# Reviewing a nanobody against a Leptospira WGR domain

An aspartate near the end of an exposed β-strand is the most distinctive residue of this site on a WGR domain protein from Leptospira. The binder is a nanobody (VHH), and both chains are numbered sequentially. Every structure and binding effect described here is computed, and none is measured.

Target: MKHHLTYKDDKSDKFWNIEVSGTSFTVTYGKTGTAGQTSVKDFDTEEKCLKEVQKLLSEKLKKGYMEGEERASSAPVAKKMHRRKSRR

Starting nanobody: QVQLVESGGGLVQAGGSLRLSCAASGRIFSIAYVGWFRQAQGKEREFVATINWSNGRTYYTNSVKGRFTISRDDATNTVYLQMNSLKPEDTAIYYCAALLRRGPDMTIGVDEMDYWGQGTQVTVSS

Backbone model:
């Protein structure tokens, strides 16, 4: 299962992708057209994993992300959304 | 406390292979994940691969899938990164990092890791 979301306003043009594999999911995110950063979240059960996926999708859509096709053709430029260390 | 010591970095020609090692010591029973990250000059540190300490499942960033393999030797508490088909864009300082268990569901990523090694340089010449 795979979802591709984008957010664009006058200051931001960014993507957020989520892909489920068994009891884990992988998020890739960053500025549109770059490779972005990767995070992995691992769960005890597939049920827990899918529940968290639905929660994250709902939160992103509520924030104004829109489901769309993955953008192609930009050279990879890794850009990290800088934040202090936190637990997810 | 966990200590991580990387080794195996060096200079290699494009198309070549290199194996990195990360020896873990200290409170290793607390580790949930060990991962490899890399930082090219002028760029931010990025996730490369991770292995779940308990069940051995592996995860890779897209740009290294099919070329890099992470593995663990339980007897020596050493994690390896086998890097094949190396490209100049793989040139970076490679870091081993450990994430301690905090609960049943864990997030692994550059901002989540608890302990870092010193880094080992990998240089891929064209």

That aspartate, target D42, initially hydrogen-bonds to binder Y33, N52 and Y59. In CDR3, binder M106 and I108 pair backbone to backbone with target D42 and V40, while the framework meets target Q37, T38 and V40. Mutations are always in the binder, and each is judged against the working design, the best so far.

## 1. D105V

CDR3 residue D105 rests on target F43, close to the like charge of target D44. Valine is predicted to boost binding, and this becomes the working design. V105 lies against target K41 as well as F43, although binder F47 loses touch with V40 and binder R57 with T23. Relieved repulsion and added nonpolar contact probably both help.

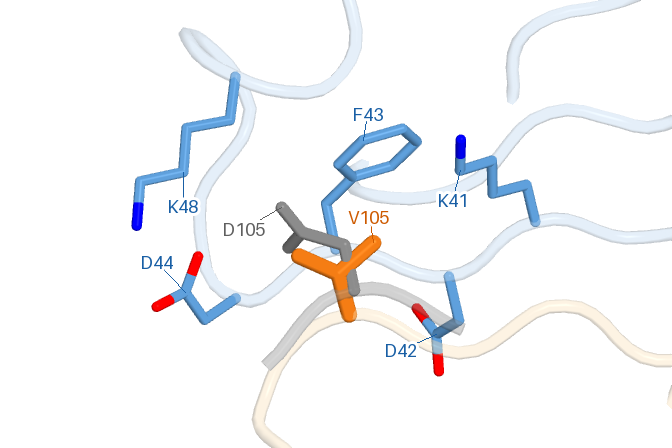
D105V beside target K41, D42, F43, D44 and K48, with the old side chain gray, the new one orange and the target blue. Only one of the repeated predictions is pictured each time, with dashes for its possible hydrogen bonds; the text goes by what most predictions agree on, which may be fewer bonds.

## 2. P104M

P104, in CDR3, sits against target D44. With methionine, predicted binding is reduced. M104 touches the same residue, so the contacts leave the loss unexplained.

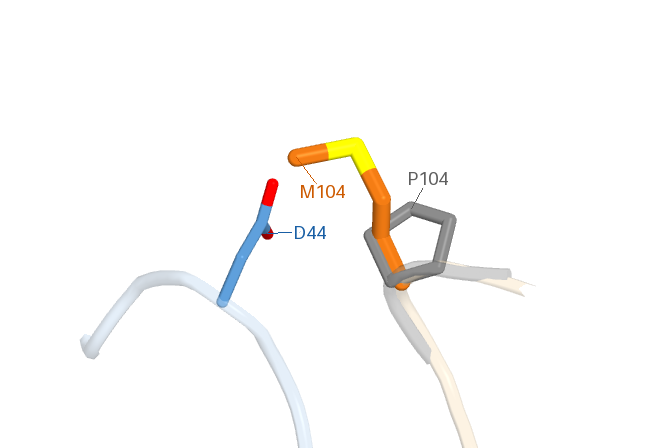
P104M with target D44.

## 3. R57L

In CDR2, R57 now hydrogen-bonds to the backbone of target S21. Leucine is predicted to be neutral, and arginine stays. L57 makes no lasting target contact, suggesting that this bond contributes little.

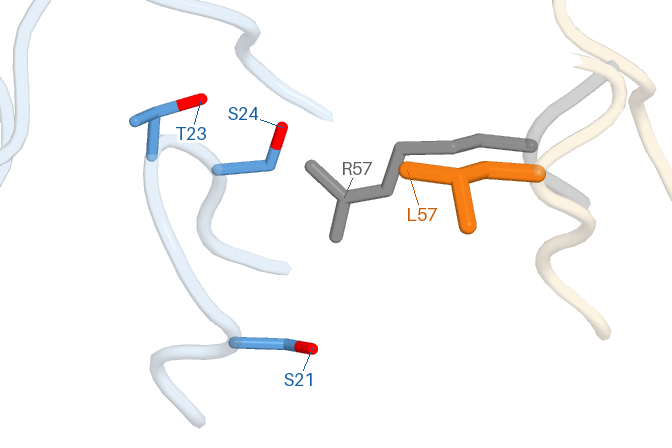
R57L with target S21, T23 and S24.

## 4. R57V

Valine replaces the same arginine, bonded to the target S21 backbone. Predicted binding is essentially unchanged, so the working design stands. V57 also has no steady partner, again implying that the bond is dispensable.

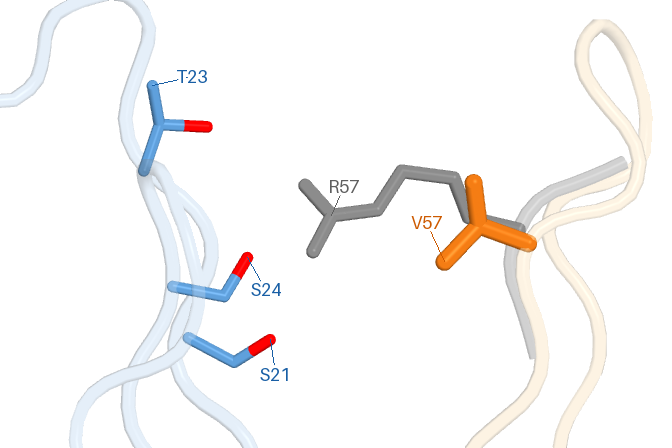
R57V with target S21, T23 and S24.

## 5. Y33F

Y33, in CDR1, lies against target D42 and hydrogen-bonds to it. Removing its hydroxyl is predicted to be neutral, and tyrosine is retained. F33 still covers D42, so the ring may matter more than the bond.

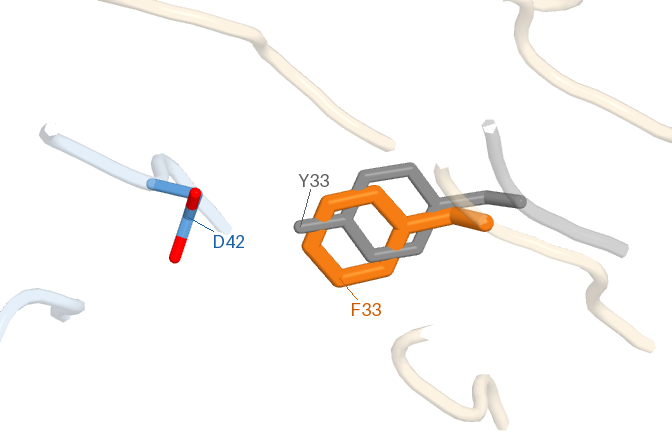
Y33F with target D42.

## 6. V105L

V105 nestles against target K41 and F43. Leucine is predicted to diminish binding sharply. L105 keeps both partners, and binder T107 gains contact with K41, so no missing interaction accounts for the drop. Compact, β-branched valine may simply fit the space or backbone shape better.

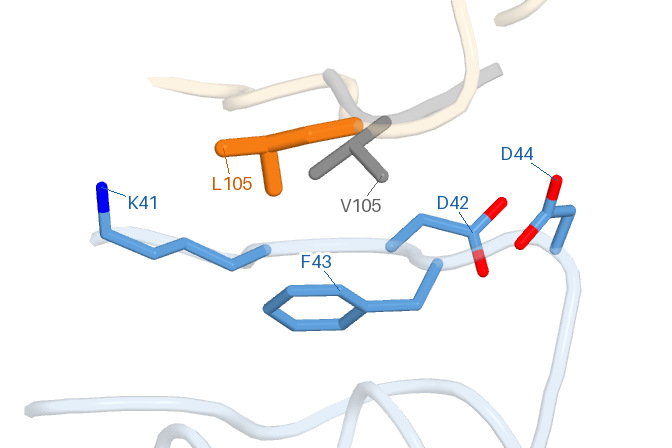
V105L with target K41, D42, F43 and D44.

## 7. Y59E

CDR2 residue Y59 hydrogen-bonds to target S24 and lies across S24 and V40. Glutamate is predicted to be strongly deleterious. E59 bonds to S21 and S24 and still touches V40. Elsewhere, binder E44 and F47 gain contacts with target Q37 and V40, while binder P104 leaves target D44. These gains apparently cannot offset losing the ring and placing a negative charge near D42.

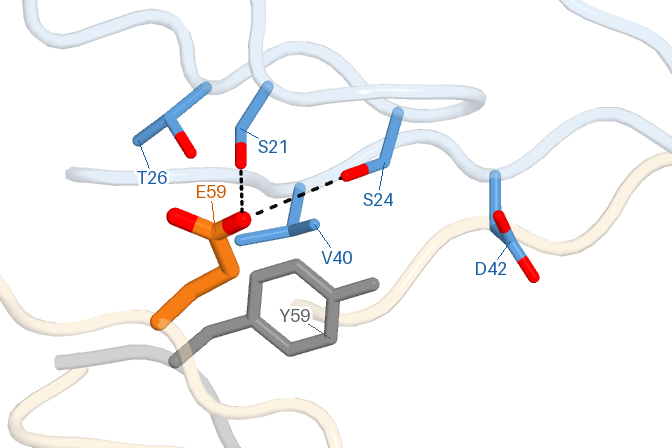
Y59E with target S21, S24, T26, V40 and D42.

## 8. T107N

T107, in CDR3, only grazes target S39, V40 and K41. Asparagine is predicted to diminish binding. N107 makes firmer contact with K41, which does not explain a loss. Threonine may better support the extended backbone between the strand-pairing residues on either side.

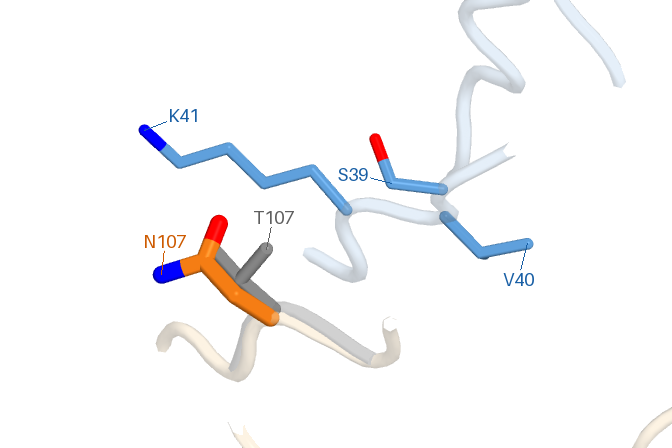
T107N with target S39, V40 and K41.

## 9. Y59R and P104V

Y59 contacts target S24 and V40, and P104 touches target D44. With both replaced, predicted binding is greatly reduced. The complex cannot be modelled with confidence, so no new contacts can be described, and neither mutation can be singled out.

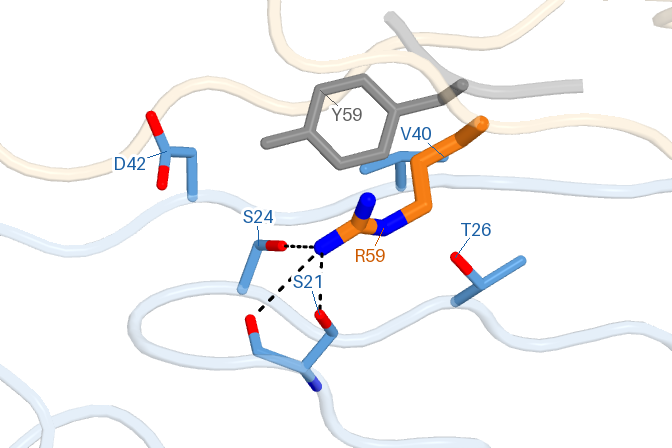
Y59R with target S21, S24, T26, V40 and D42.

## 10. G56R

G56, in CDR2, has no persistent target contact. Arginine is predicted to be beneficial and joins V105 in the working design. R56 has no persistent contact either, so any reason is speculative. It might alter the loop's shape or weakly attract the site's acidic residues from a distance.

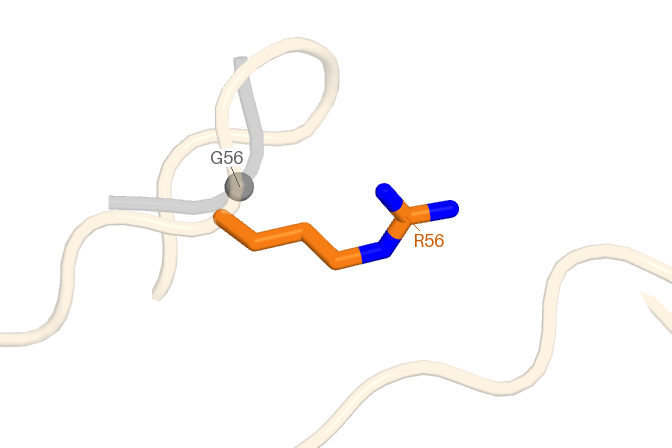
G56R, with no target residue close enough to be drawn.

## 11. F29S and R57K

CDR1 residue F29 makes no steady target contact, while R57 at this stage leans on target S21 and bonds to its backbone and side chain. Predicted binding is improved by the pair, and both mutations carry forward. S29 remains out of contact, and K57 keeps the hydrogen bonding with less packing. The contacts offer no explanation, and neither mutation is tested alone.

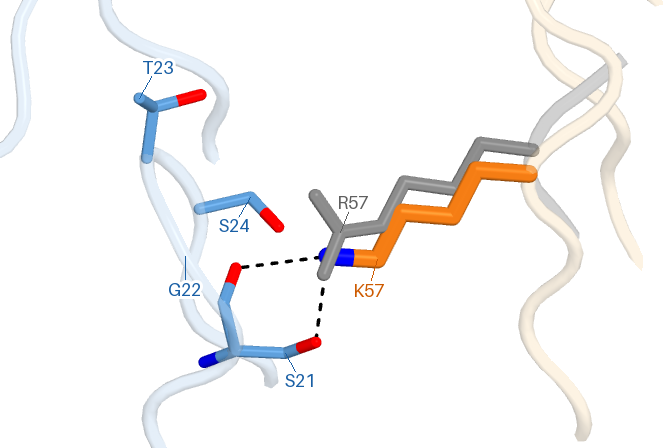
R57K with target S21, G22, T23 and S24.

## 12. M106Y and T107A

M106 pairs through its backbone with target D42, and T107 brushes target S39, V40 and K41. Together the mutations are predicted to be strongly deleterious. Y106 keeps the pairing, and A107 skims V40 and K41. Binder F47 regains V40, but K57 loses its bond to the S21 side chain. Added bulk at 106 or lost β-branching at 107 could be responsible.

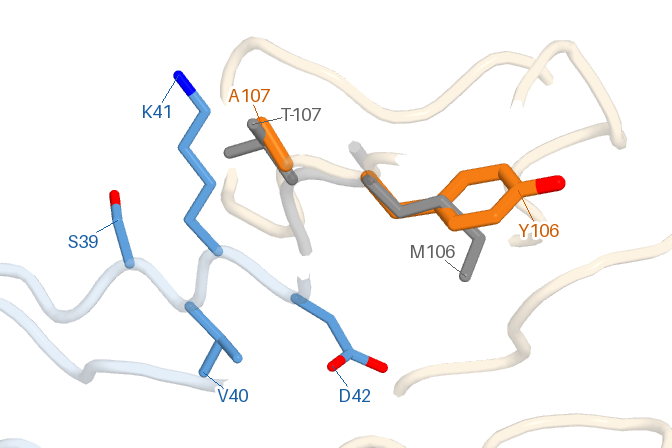
M106Y and T107A with target S39, V40, K41 and D42.

## 13. Y33R

Y33 still covers and bonds to target D42. With arginine, predicted binding is markedly reduced. This happens although R33 forms a salt bridge with D42, binder Y59 reaches target S21 and binder F47 touches V40. Since phenylalanine is tolerated, the likely cost is losing the ring, perhaps along with partly burying a charge.

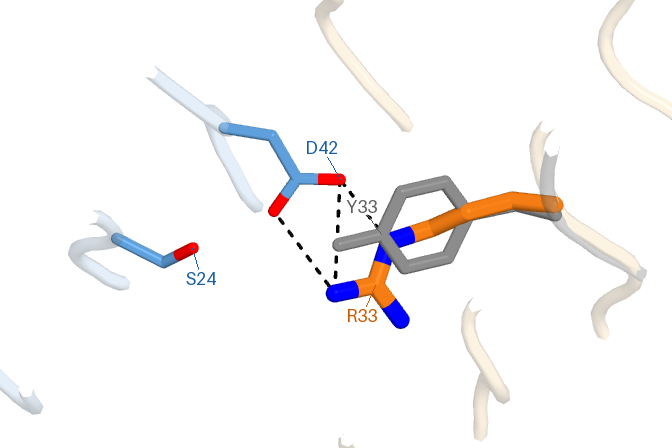
Y33R with target S24 and D42.

## 14. P104Y

P104 now pairs backbone to backbone with target D44. Tyrosine leaves predicted binding about the same, and proline stays. Y104 preserves the pairing and lies against D44 and the helix residue K48. That extra contact may merely offset the loss of proline's rigidity, a loss that could also explain the methionine result.

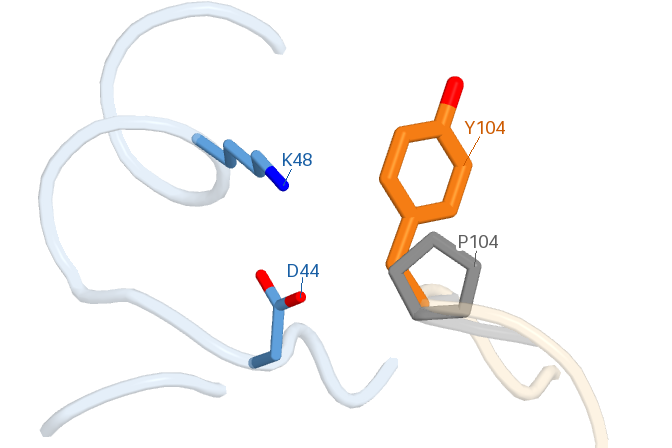
P104Y with target D44 and K48.

## 15. V105D

V105, against target K41 and F43, reverts to the starting aspartate. This is predicted to diminish binding substantially. D105 keeps F43 but loses K41 and again sits near target D44. Binder Y59 switches its hydrogen bond from S24 to D42, K57 loses its bond to the S21 side chain, and P104 unpairs from D44. As in design 1, charge repulsion is a plausible cause.

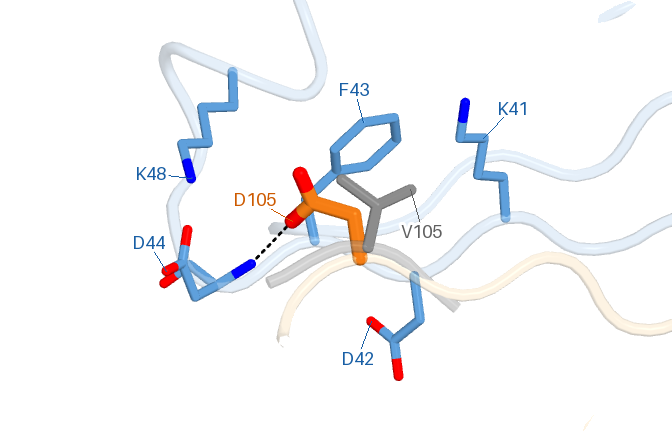
V105D with target K41, D42, F43, D44 and K48.

## 16. I108F

CDR3 residue I108 meets target V40 through both backbone pairing and side-chain contact. Phenylalanine is predicted to be highly deleterious. F108 keeps the pairing but loses the side-chain contact. Binder M106 settles against D42, while framework T61 loses its bond to target T38. The ring probably fits poorly beside V40 and shifts the interface.

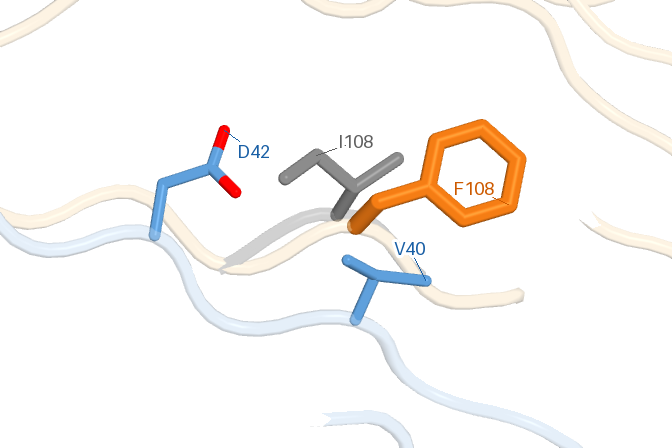
I108F with target V40 and D42.

## The final design

The best overall is design 11, carrying F29S, G56R, R57K and D105V. Its predicted binding is greatly improved over the start, and the modelled interface is moderately confident.

Final nanobody: QVQLVESGGGLVQAGGSLRLSCAASGRISSIAYVGWFRQAQGKEREFVATINWSNRKTYYTNSVKGRFTISRDDATNTVYLQMNSLKPEDTAIYYCAALLRRGPVMTIGVDEMDYWGQGTQVTVSS

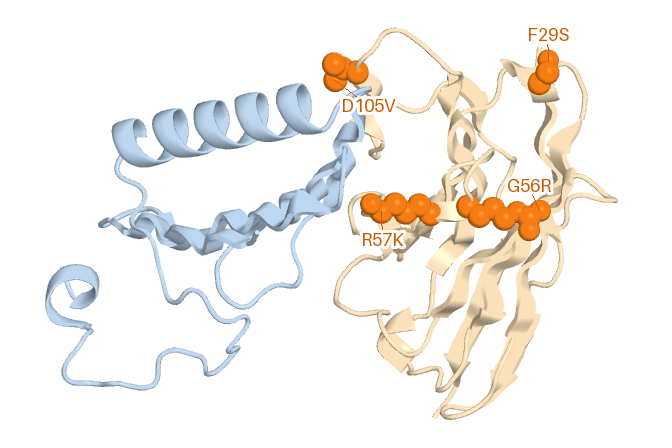
The final complex, with the target pale blue, the binder pale orange and side chains that differ from the start as orange spheres.

## What this target wants

The predictions favor a CDR3 that runs along the target's exposed strand, with binder 104, 106 and 108 pairing with the backbones of D44, D42 and V40. Framework R45, F47 and T61 hold target Q37 and T38.

Within CDR3, they favor compact β-branched side chains: valine at 105 against target K41 and F43, threonine at 107, and isoleucine at 108 against V40. Position 104 accepts proline or tyrosine. Outside CDR3, they favor an aromatic ring at 33 over D42 and tyrosine at 59 across S24 and V40. Position 57 is permissive. R56 and the S29/K57 pair are worth keeping, though their predicted benefits are unexplained.

The models argue against acidic residues at 59 or 105, arginine at 33, methionine at 104, asparagine at 107, and extra bulk at 105 or 108. Here, a new hydrogen bond or salt bridge does not by itself bring better predicted binding.